The target is a BLUF domain-containing protein from Gammaproteobacteria.

Target sequence: MFLTRLIYVSTLSECCDSKALDEILTISRDHNRQSHLTGLLSHNQKYFLQCIEGSREAVNHTYNHILNDKRHERVTILYFKEVDCREFGDWSMGDIPQSNLTELLNLQFSTSDQFNPYEMSGEGAYKMLLELKQNLPSE

Starting minibinder: MSEKDFEKRFRRRLKIVRKIAEALGDDDMLEAIEDLDEYADNYSSEDARRALEREIRAFLRYAIEYARSQ

Predicted structure:
Amino acid sequence: MFLTRLIYVSTLSECCDSKALDEILTISRDHNRQSHLTGLLSHNQKYFLQCIEGSREAVNHTYNHILNDKRHERVTILYFKEVDCREFGDWSMGDIPQSNLTELLNLQFSTSDQFNPYEMSGEGAYKMLLELKQNLPSE
Amino acid sequence: MSEKDFEKRFRRRLKIVRKIAEALGDDDMLEAIEDLDEYADNYSSEDARRALEREIRAFLRYAIEYARSQ
Repeated sequence: MFLTRLIYVSTLSECCDSKALDEILTISRDHNRQSHLTGLLSHNQKYFLQCIEGSREAVNHTYNHILNDKRHERVTILYFKEVDCREFGDWSMGDIPQSNLTELLNLQFSTSDQFNPYEMSGEGAYKMLLELKQNLPSE
Repeated sequence: MSEKDFEKRFRRRLKIVRKIAEALGDDDMLEAIEDLDEYADNYSSEDARRALEREIRAFLRYAIEYARSQ
């Protein structure tokens, strides 16, 4: 089996509000459970930084679905690799809230002073998510 | 990075780190930030800018570990 890790960024469209965000998270968790995907989501009100792990087929199918979702604009891959093991396997979609920790990690791993995942390298985004998972309770 | 771009970015980062240090209540970090702010009048040489970058990276590492323990 080819286990794959994908990290992408997107911009939430103007039609998305806080209710739409909650619906995205709920649908993502249900989808990921059924597709054997795991991952984390770091976001603010404008940007998504999302990681998913799973089979090559499941990851590619899910990415194509995101590309066709009107709520996601400017979808950009930062990281796509075949991997030996899951790093985020404890979560169907771990939601990482904005915090002092996320702000500090952004200063360390991004060229931008504010959370802007488009200015992160793929390896930087991966390392940031590895740091953030340490404080996220298991599902 | 130019001197003006570095100064602008360094001041923004310092402001963010100070805000977070206040929220975390770490008096040692706040004192170190004030010391760094007093020394950060020299952006004119590459060596000075490199030294300031090292100092703020050290504060970030300390602040990350402190915030993680909270």

All structures here are predictions, and every effect on binding is computed from them rather than measured.

## Variant 1: Ile16→Val and Ala67→Val

In the starting design, the first parent, Ile16 of helix 1 rests against the target's Leu107 and Asp113, while Ala67 of helix 3 only grazes the target's Leu104. With valine at both positions, computed binding goes up, and this variant becomes the parent.

Val16 keeps only the Leu107 contact, but Val67 reaches the target's Asn100, Leu101 and Leu104. Elsewhere, binder Ile20 loses touch with Glu103, and binder Arg68 gives up a backbone hydrogen bond to Asn135. Better coverage of the leucines may outweigh these losses, though neither edit is tested alone.

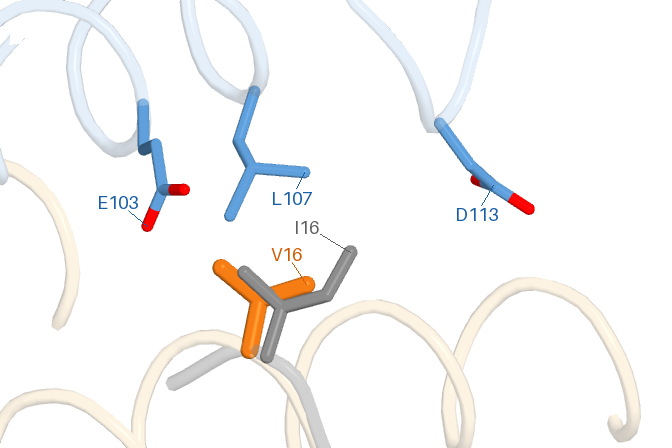
Ile16→Val near the target's Glu103, Leu107 and Asp113, with the old side chain gray, the new one orange and target residues blue. Here and below, any dashes link polar atoms that lie close in one sampled model; some don't hold up in repeat predictions, and the text doesn't count them.

## Variant 2: Ala63→Tyr

Ala63, in the binder's helix 3, sits against the target's Leu104. The tyrosine variant is expected to be a weaker binder and is set aside.

Despite its size, Tyr63 hardly meets Leu104. Binder Arg13 gains a hydrogen bond to the target's Leu107 backbone, but binder Lys19 and Ile20 lose their links to Glu103 and Asn100, respectively. The ring probably does not fit where a methyl group does.

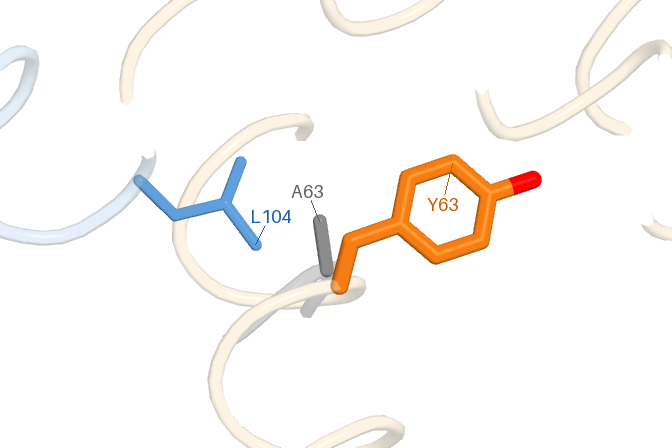
Ala63→Tyr beside the target's Leu104.

## Variant 3: Val16→Arg and Val17→Asp

Both valines lie in helix 1: Val16 contacts the target's Leu107, and Val17 brushes its Leu104 and Leu107. Computed binding goes down sharply, and the parent stays.

No reliable bound arrangement emerges. Charged groups are costly to bury against leucines, which could count against either edit.

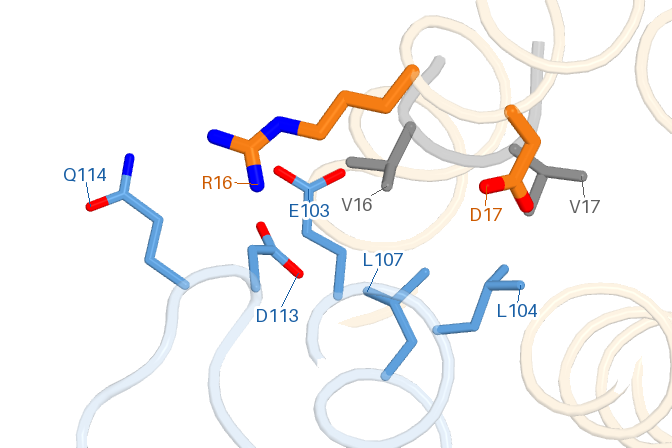
Val16→Arg and Val17→Asp laid onto the parent's pose, with the target's Glu103, Leu104, Leu107, Asp113 and Gln114.

## Variant 4: Ile20→His and Ile64→Thr

From helix 1, Ile20 touches the target's Asn100 and Leu104; from helix 3, Ile64 touches its Leu104 and Leu105. The variant is far inferior by the score, and both isoleucines are retained.

The prediction cannot place this binder with confidence. Making two neighbours of the target's Leu104 more polar at once plausibly weakens the hydrophobic centre of the interface.

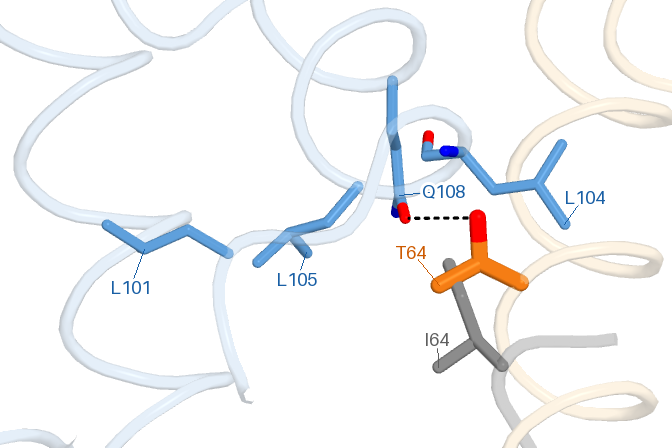
Ile64→Thr among the target's Leu101, Leu104, Leu105 and Gln108.

## Variant 5: Lys4→Glu and Lys8→Asp

Neither lysine, near the start of helix 1, makes a lasting contact with the target. The result is expected to be a stronger binder and takes over as the parent.

The new acids also stay clear of the target, but binder Arg13 now hydrogen-bonds to the target's Leu107 backbone and lies against Thr111 and Asp113. Acidic residues often stabilize a helix's N-terminal end and could offset the arginines that follow, so the benefit may be indirect.

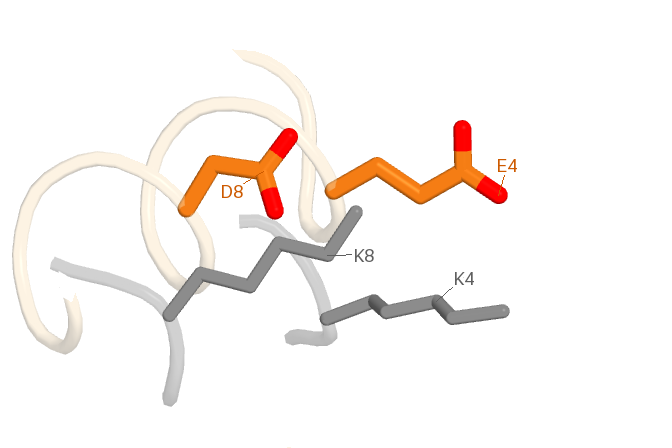
Lys4→Glu and Lys8→Asp, with no target residue close enough to be drawn.

## Variant 6: Arg9→Met and Ala58→Glu

Arg9 in helix 1 hydrogen-bonds to the target's Thr111, whereas Ala58 in helix 3 has no regular partner on the target. Together the edits send computed binding down, so the parent is unchanged.

Met9 trades the hydrogen bond for contact with the target's Ser112, Glu58 finds no partner, and binder Arg13 slips off Thr111. These contacts do not reveal which edit is responsible.

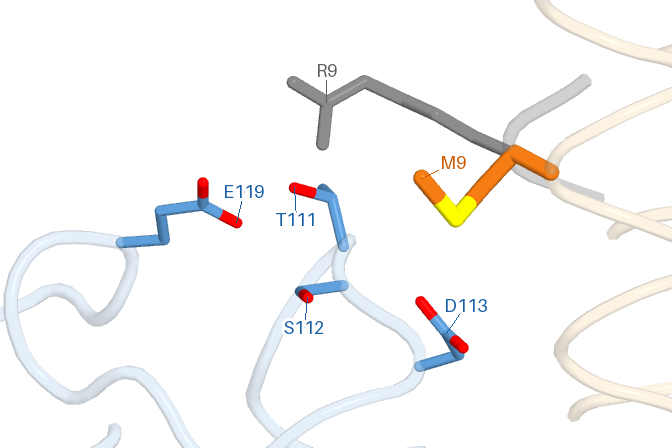
Arg9→Met near the target's Thr111, Ser112, Asp113 and Glu119.

## Variant 7: Leu24→Asn and Ala63→His

Binder Leu24, in helix 1, skims the target's Asn100, and binder Ala63 meets the target's Leu104. A much weaker binder is expected, and the edits are dropped.

The model yields no dependable complex. Histidine, like tyrosine, may be too bulky at position 63, but the loss of Leu24 could also matter.

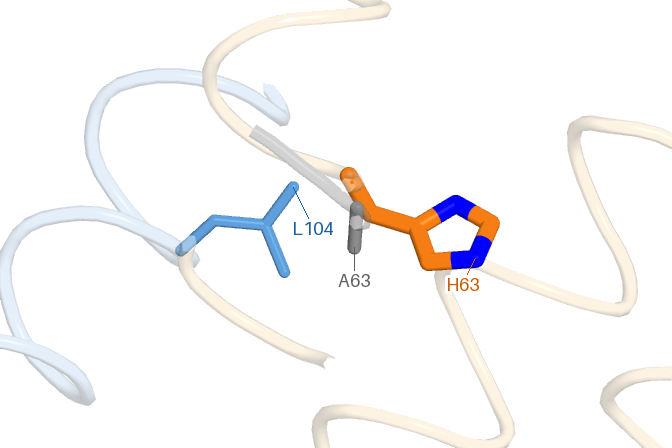
Ala63→His laid onto the parent's pose beside the target's Leu104.

## Variant 8: Leu24→Asp and Arg61→Lys

Leu24 has only its slight contact with the target's Asn100, while Arg61 in helix 3 forms a salt bridge with the target's Glu131. By the score, this variant is greatly inferior to the parent, which stands.

Its position on the target is uncertain. Lysine preserves the charge, though not arginine's reach or hydrogen-bonding geometry. Both variants with a polar residue at position 24 fare badly, hinting that Leu24 supports the binder's own fold, but each carries a second edit.

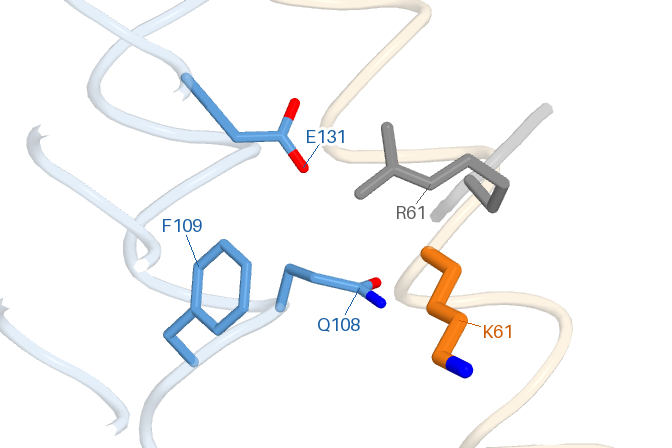
Arg61→Lys laid onto the parent's pose, with the target's Gln108, Phe109 and Glu131.

## Variant 9: Arg13→Tyr

Arg13 extends from helix 1 across the target's Leu107, Thr111 and Asp113, and hydrogen-bonds to the Leu107 backbone. With this single edit, computed binding goes down steeply, and the arginine is kept.

Tyr13 preserves both interactions with Leu107 but misses Thr111 and Asp113. Binder Arg57 and Ile64 also lose the target's Gln108, and new contacts from binder Arg9, Leu60 and Arg61 do not compensate. A long, flexible, positive side chain seems better suited to spanning the target's helix and the adjoining loop, where Asp113 carries a negative charge.

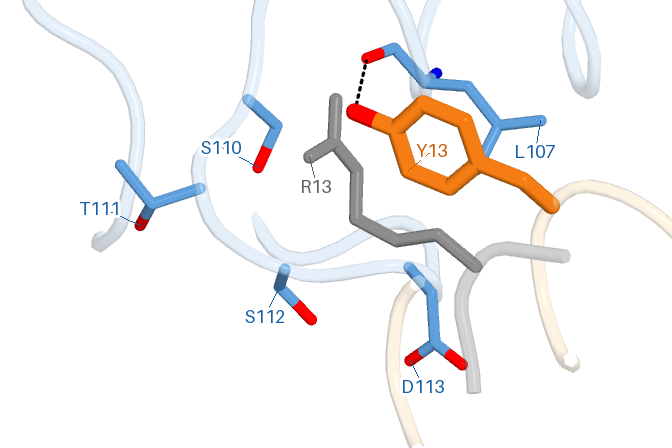
Arg13→Tyr with the target's Leu107 and its loop from Ser110 to Asp113.

## Variant 10: Arg12→Gly and Arg13→Lys

In helix 1, Arg12 lies against the target's Asp113 and forms a salt bridge with it, while Arg13 spans the target's Leu107, Thr111 and Asp113. This variant is expected to bind far more weakly and is discarded.

No trustworthy pose is found. Glycine removes the salt bridge and tends to loosen helices, and lysine lacks arginine's broad guanidinium group; either could contribute.

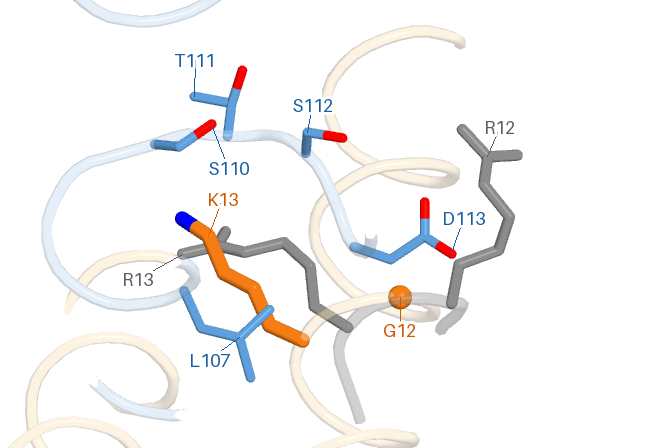
Arg12→Gly and Arg13→Lys laid onto the parent's pose, with the target's Leu107 and Ser110 to Asp113.

## Variant 11: Arg13→Pro and Leu60→Ile

Binder Arg13 links the target's Leu107 to the nearby loop, and Leu60 in helix 3 covers the target's Leu107 and Gln108. The pair proves inferior by the score and is not carried forward.

Ile60 keeps the leucine's partners, but Pro13 touches only Leu107 and loses the hydrogen bond. Binder Arg12 lets go of the target's Asp113, and binder Arg57 of the Gln108 backbone. A looser hold on the loop is the likely cost, perhaps compounded by proline distorting helix 1.

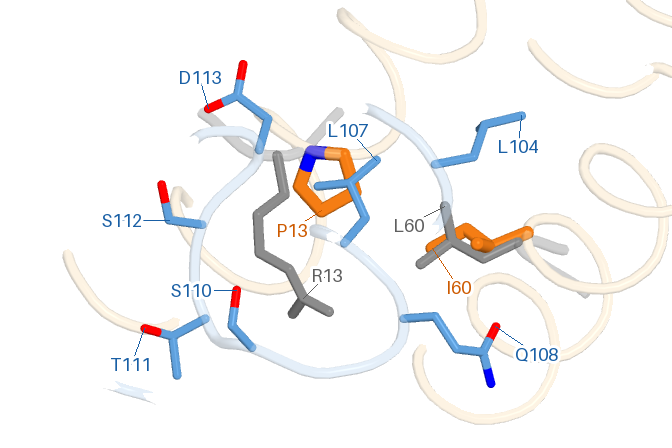
Arg13→Pro and Leu60→Ile with the target's Leu104, Leu107, Gln108 and Ser110 to Asp113.

## Variant 12: Arg13→Leu and Arg68→Phe

Arg13 engages the target's Leu107, Thr111 and Asp113. Near the end of helix 3, Arg68 forms a salt bridge with the target's Glu131 and hydrogen-bonds to its backbone and to Asn135. Computed binding goes down by a wide margin, leaving the parent in place.

The complex is too uncertain for its contacts to be read. Neither new side chain offers a charge or a hydrogen-bond donor, so two polar anchors are presumably lost together.

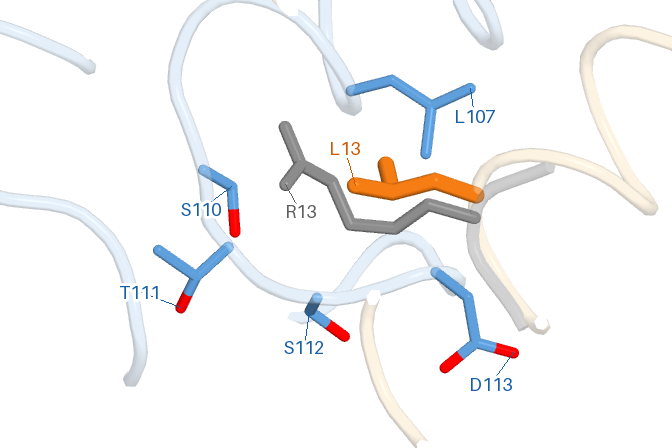
Arg13→Leu laid onto the parent's pose, with the target's Leu107 and Ser110 to Asp113.

## Variant 13: Arg9→Met and Ile56→Phe

Binder Arg9 hydrogen-bonds to the target's Thr111, and Ile56 in helix 3 makes no consistent contact with the target. This combination is superior by the score and becomes the new parent.

Met9 settles against the target's Ser112 and Asp113, Phe56 just reaches Leu107, and binder Arg68 adds contact with Leu101. Arg9→Met also appears in variant 6, with the opposite outcome, so the accompanying edit matters. Phe56 may improve packing within the binder, but its effect is not isolated.

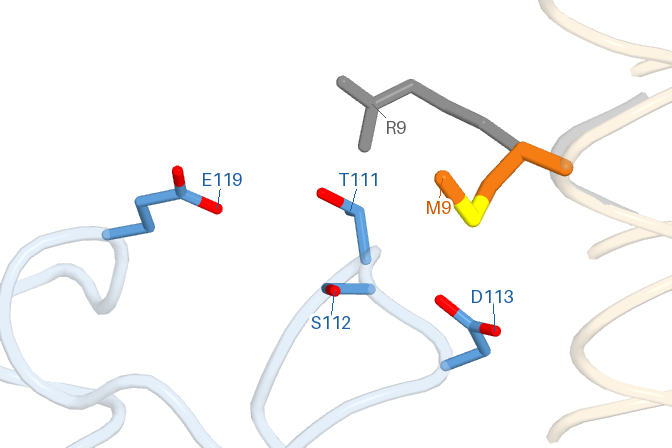
Arg9→Met near the target's Thr111, Ser112, Asp113 and Glu119.

## Variant 14: Met9→Ile and Leu60→Tyr

Binder Met9 lies along the target's Ser112 and Asp113, and binder Leu60 against its Leu107 and Gln108. The variant is expected to be a far weaker binder, so neither edit is adopted.

There is no convincing docked structure. Tyrosine may crowd the space that leucine fills, and the shorter, branched isoleucine may follow the loop less well than methionine.

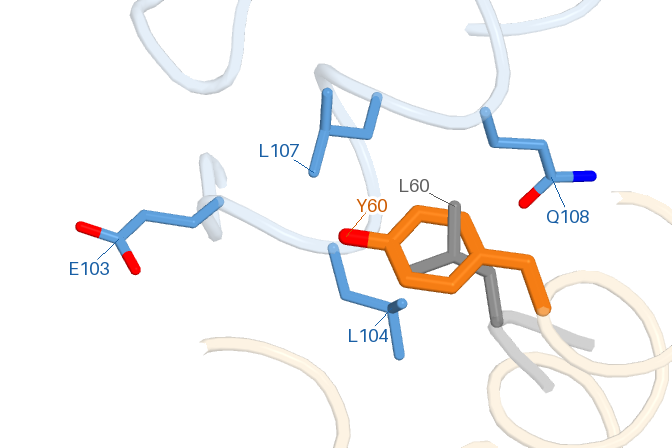
Leu60→Tyr with the target's Glu103, Leu104, Leu107 and Gln108.

## Variant 15: Arg57→Gln and Val67→Pro

Both positions belong to helix 3, where Arg57 hydrogen-bonds to the backbone of the target's Gln108 and Val67 contacts its Leu101 and Leu104. Computed binding goes down heavily, and the parent remains.

The binder finds no well-defined placement. Proline may disrupt the helix just before binder Arg68, and glutamine may be too short to keep the hydrogen bond.

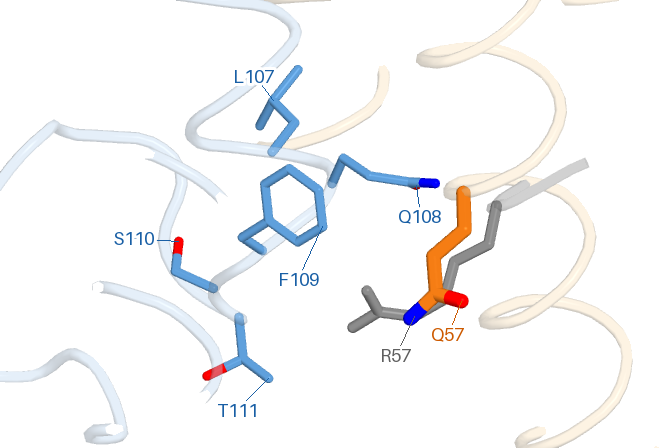
Arg57→Gln laid onto the parent's pose, with the target's residues Leu107 to Thr111.

## Variant 16: Ala23→Glu

Ala23 in helix 1 has no persistent contact with the target. With glutamate there, computed binding goes up, and the edit is kept.

Glu23 hydrogen-bonds to the target's Asn100. The longer side chain probably bridges a gap that alanine cannot, pairing a carboxylate with an amide at the rim of the interface.

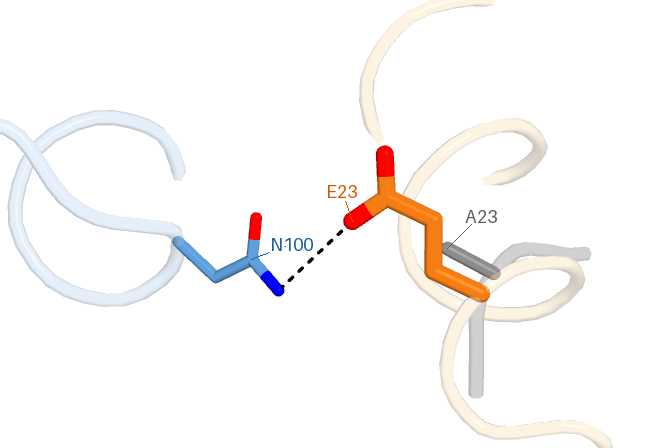
Ala23→Glu beside the target's Asn100.

## What the target wants

Variant 16 is the best design overall, far superior to the start by the score and with a confidently predicted interface. It carries Lys4→Glu, Lys8→Asp, Arg9→Met, Ile16→Val, Ala23→Glu, Ile56→Phe and Ala67→Val.

Final sequence: MSEEDFEDMFRRRLKVVRKIAEELGDDDMLEAIEDLDEYADNYSSEDARRALEREFRAFLRYAIEYVRSQ

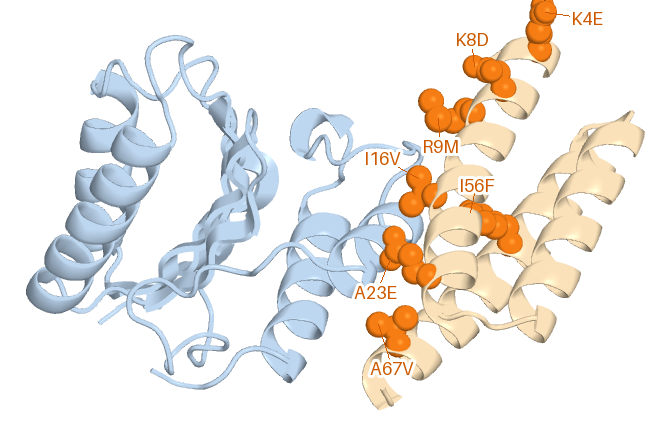
The whole final complex, with the target pale blue, the binder pale orange and side chains that differ from the start as orange spheres.

The predictions favor a close-fitting nonpolar surface over the target's Leu101, Leu104, Leu105 and Leu107. The binder supplies it with aliphatic side chains at positions 16, 17, 20, 60, 64 and 67, and a small alanine at 63.

Around that centre, they favor long side chains, mostly charged. Binder Arg13 spans the target's Leu107 and loop, and every variant replacing it scores lower. Binder Arg12 pairs with the target's Asp113, Arg57 with the Gln108 backbone, Arg61 and Arg68 with Glu131, and Glu23 with Asn100, while Met9 lies along the loop. Acids at binder positions 4 and 8 are favored as a pair without touching the target.

The predictions disfavor polar or charged groups in the nonpolar centre, rings at binder positions 60 and 63, proline or glycine in the contacting helices, and loss of the anchoring arginines. Most of these cautions rest on paired edits; only those against tyrosine at positions 13 and 63 come from single edits.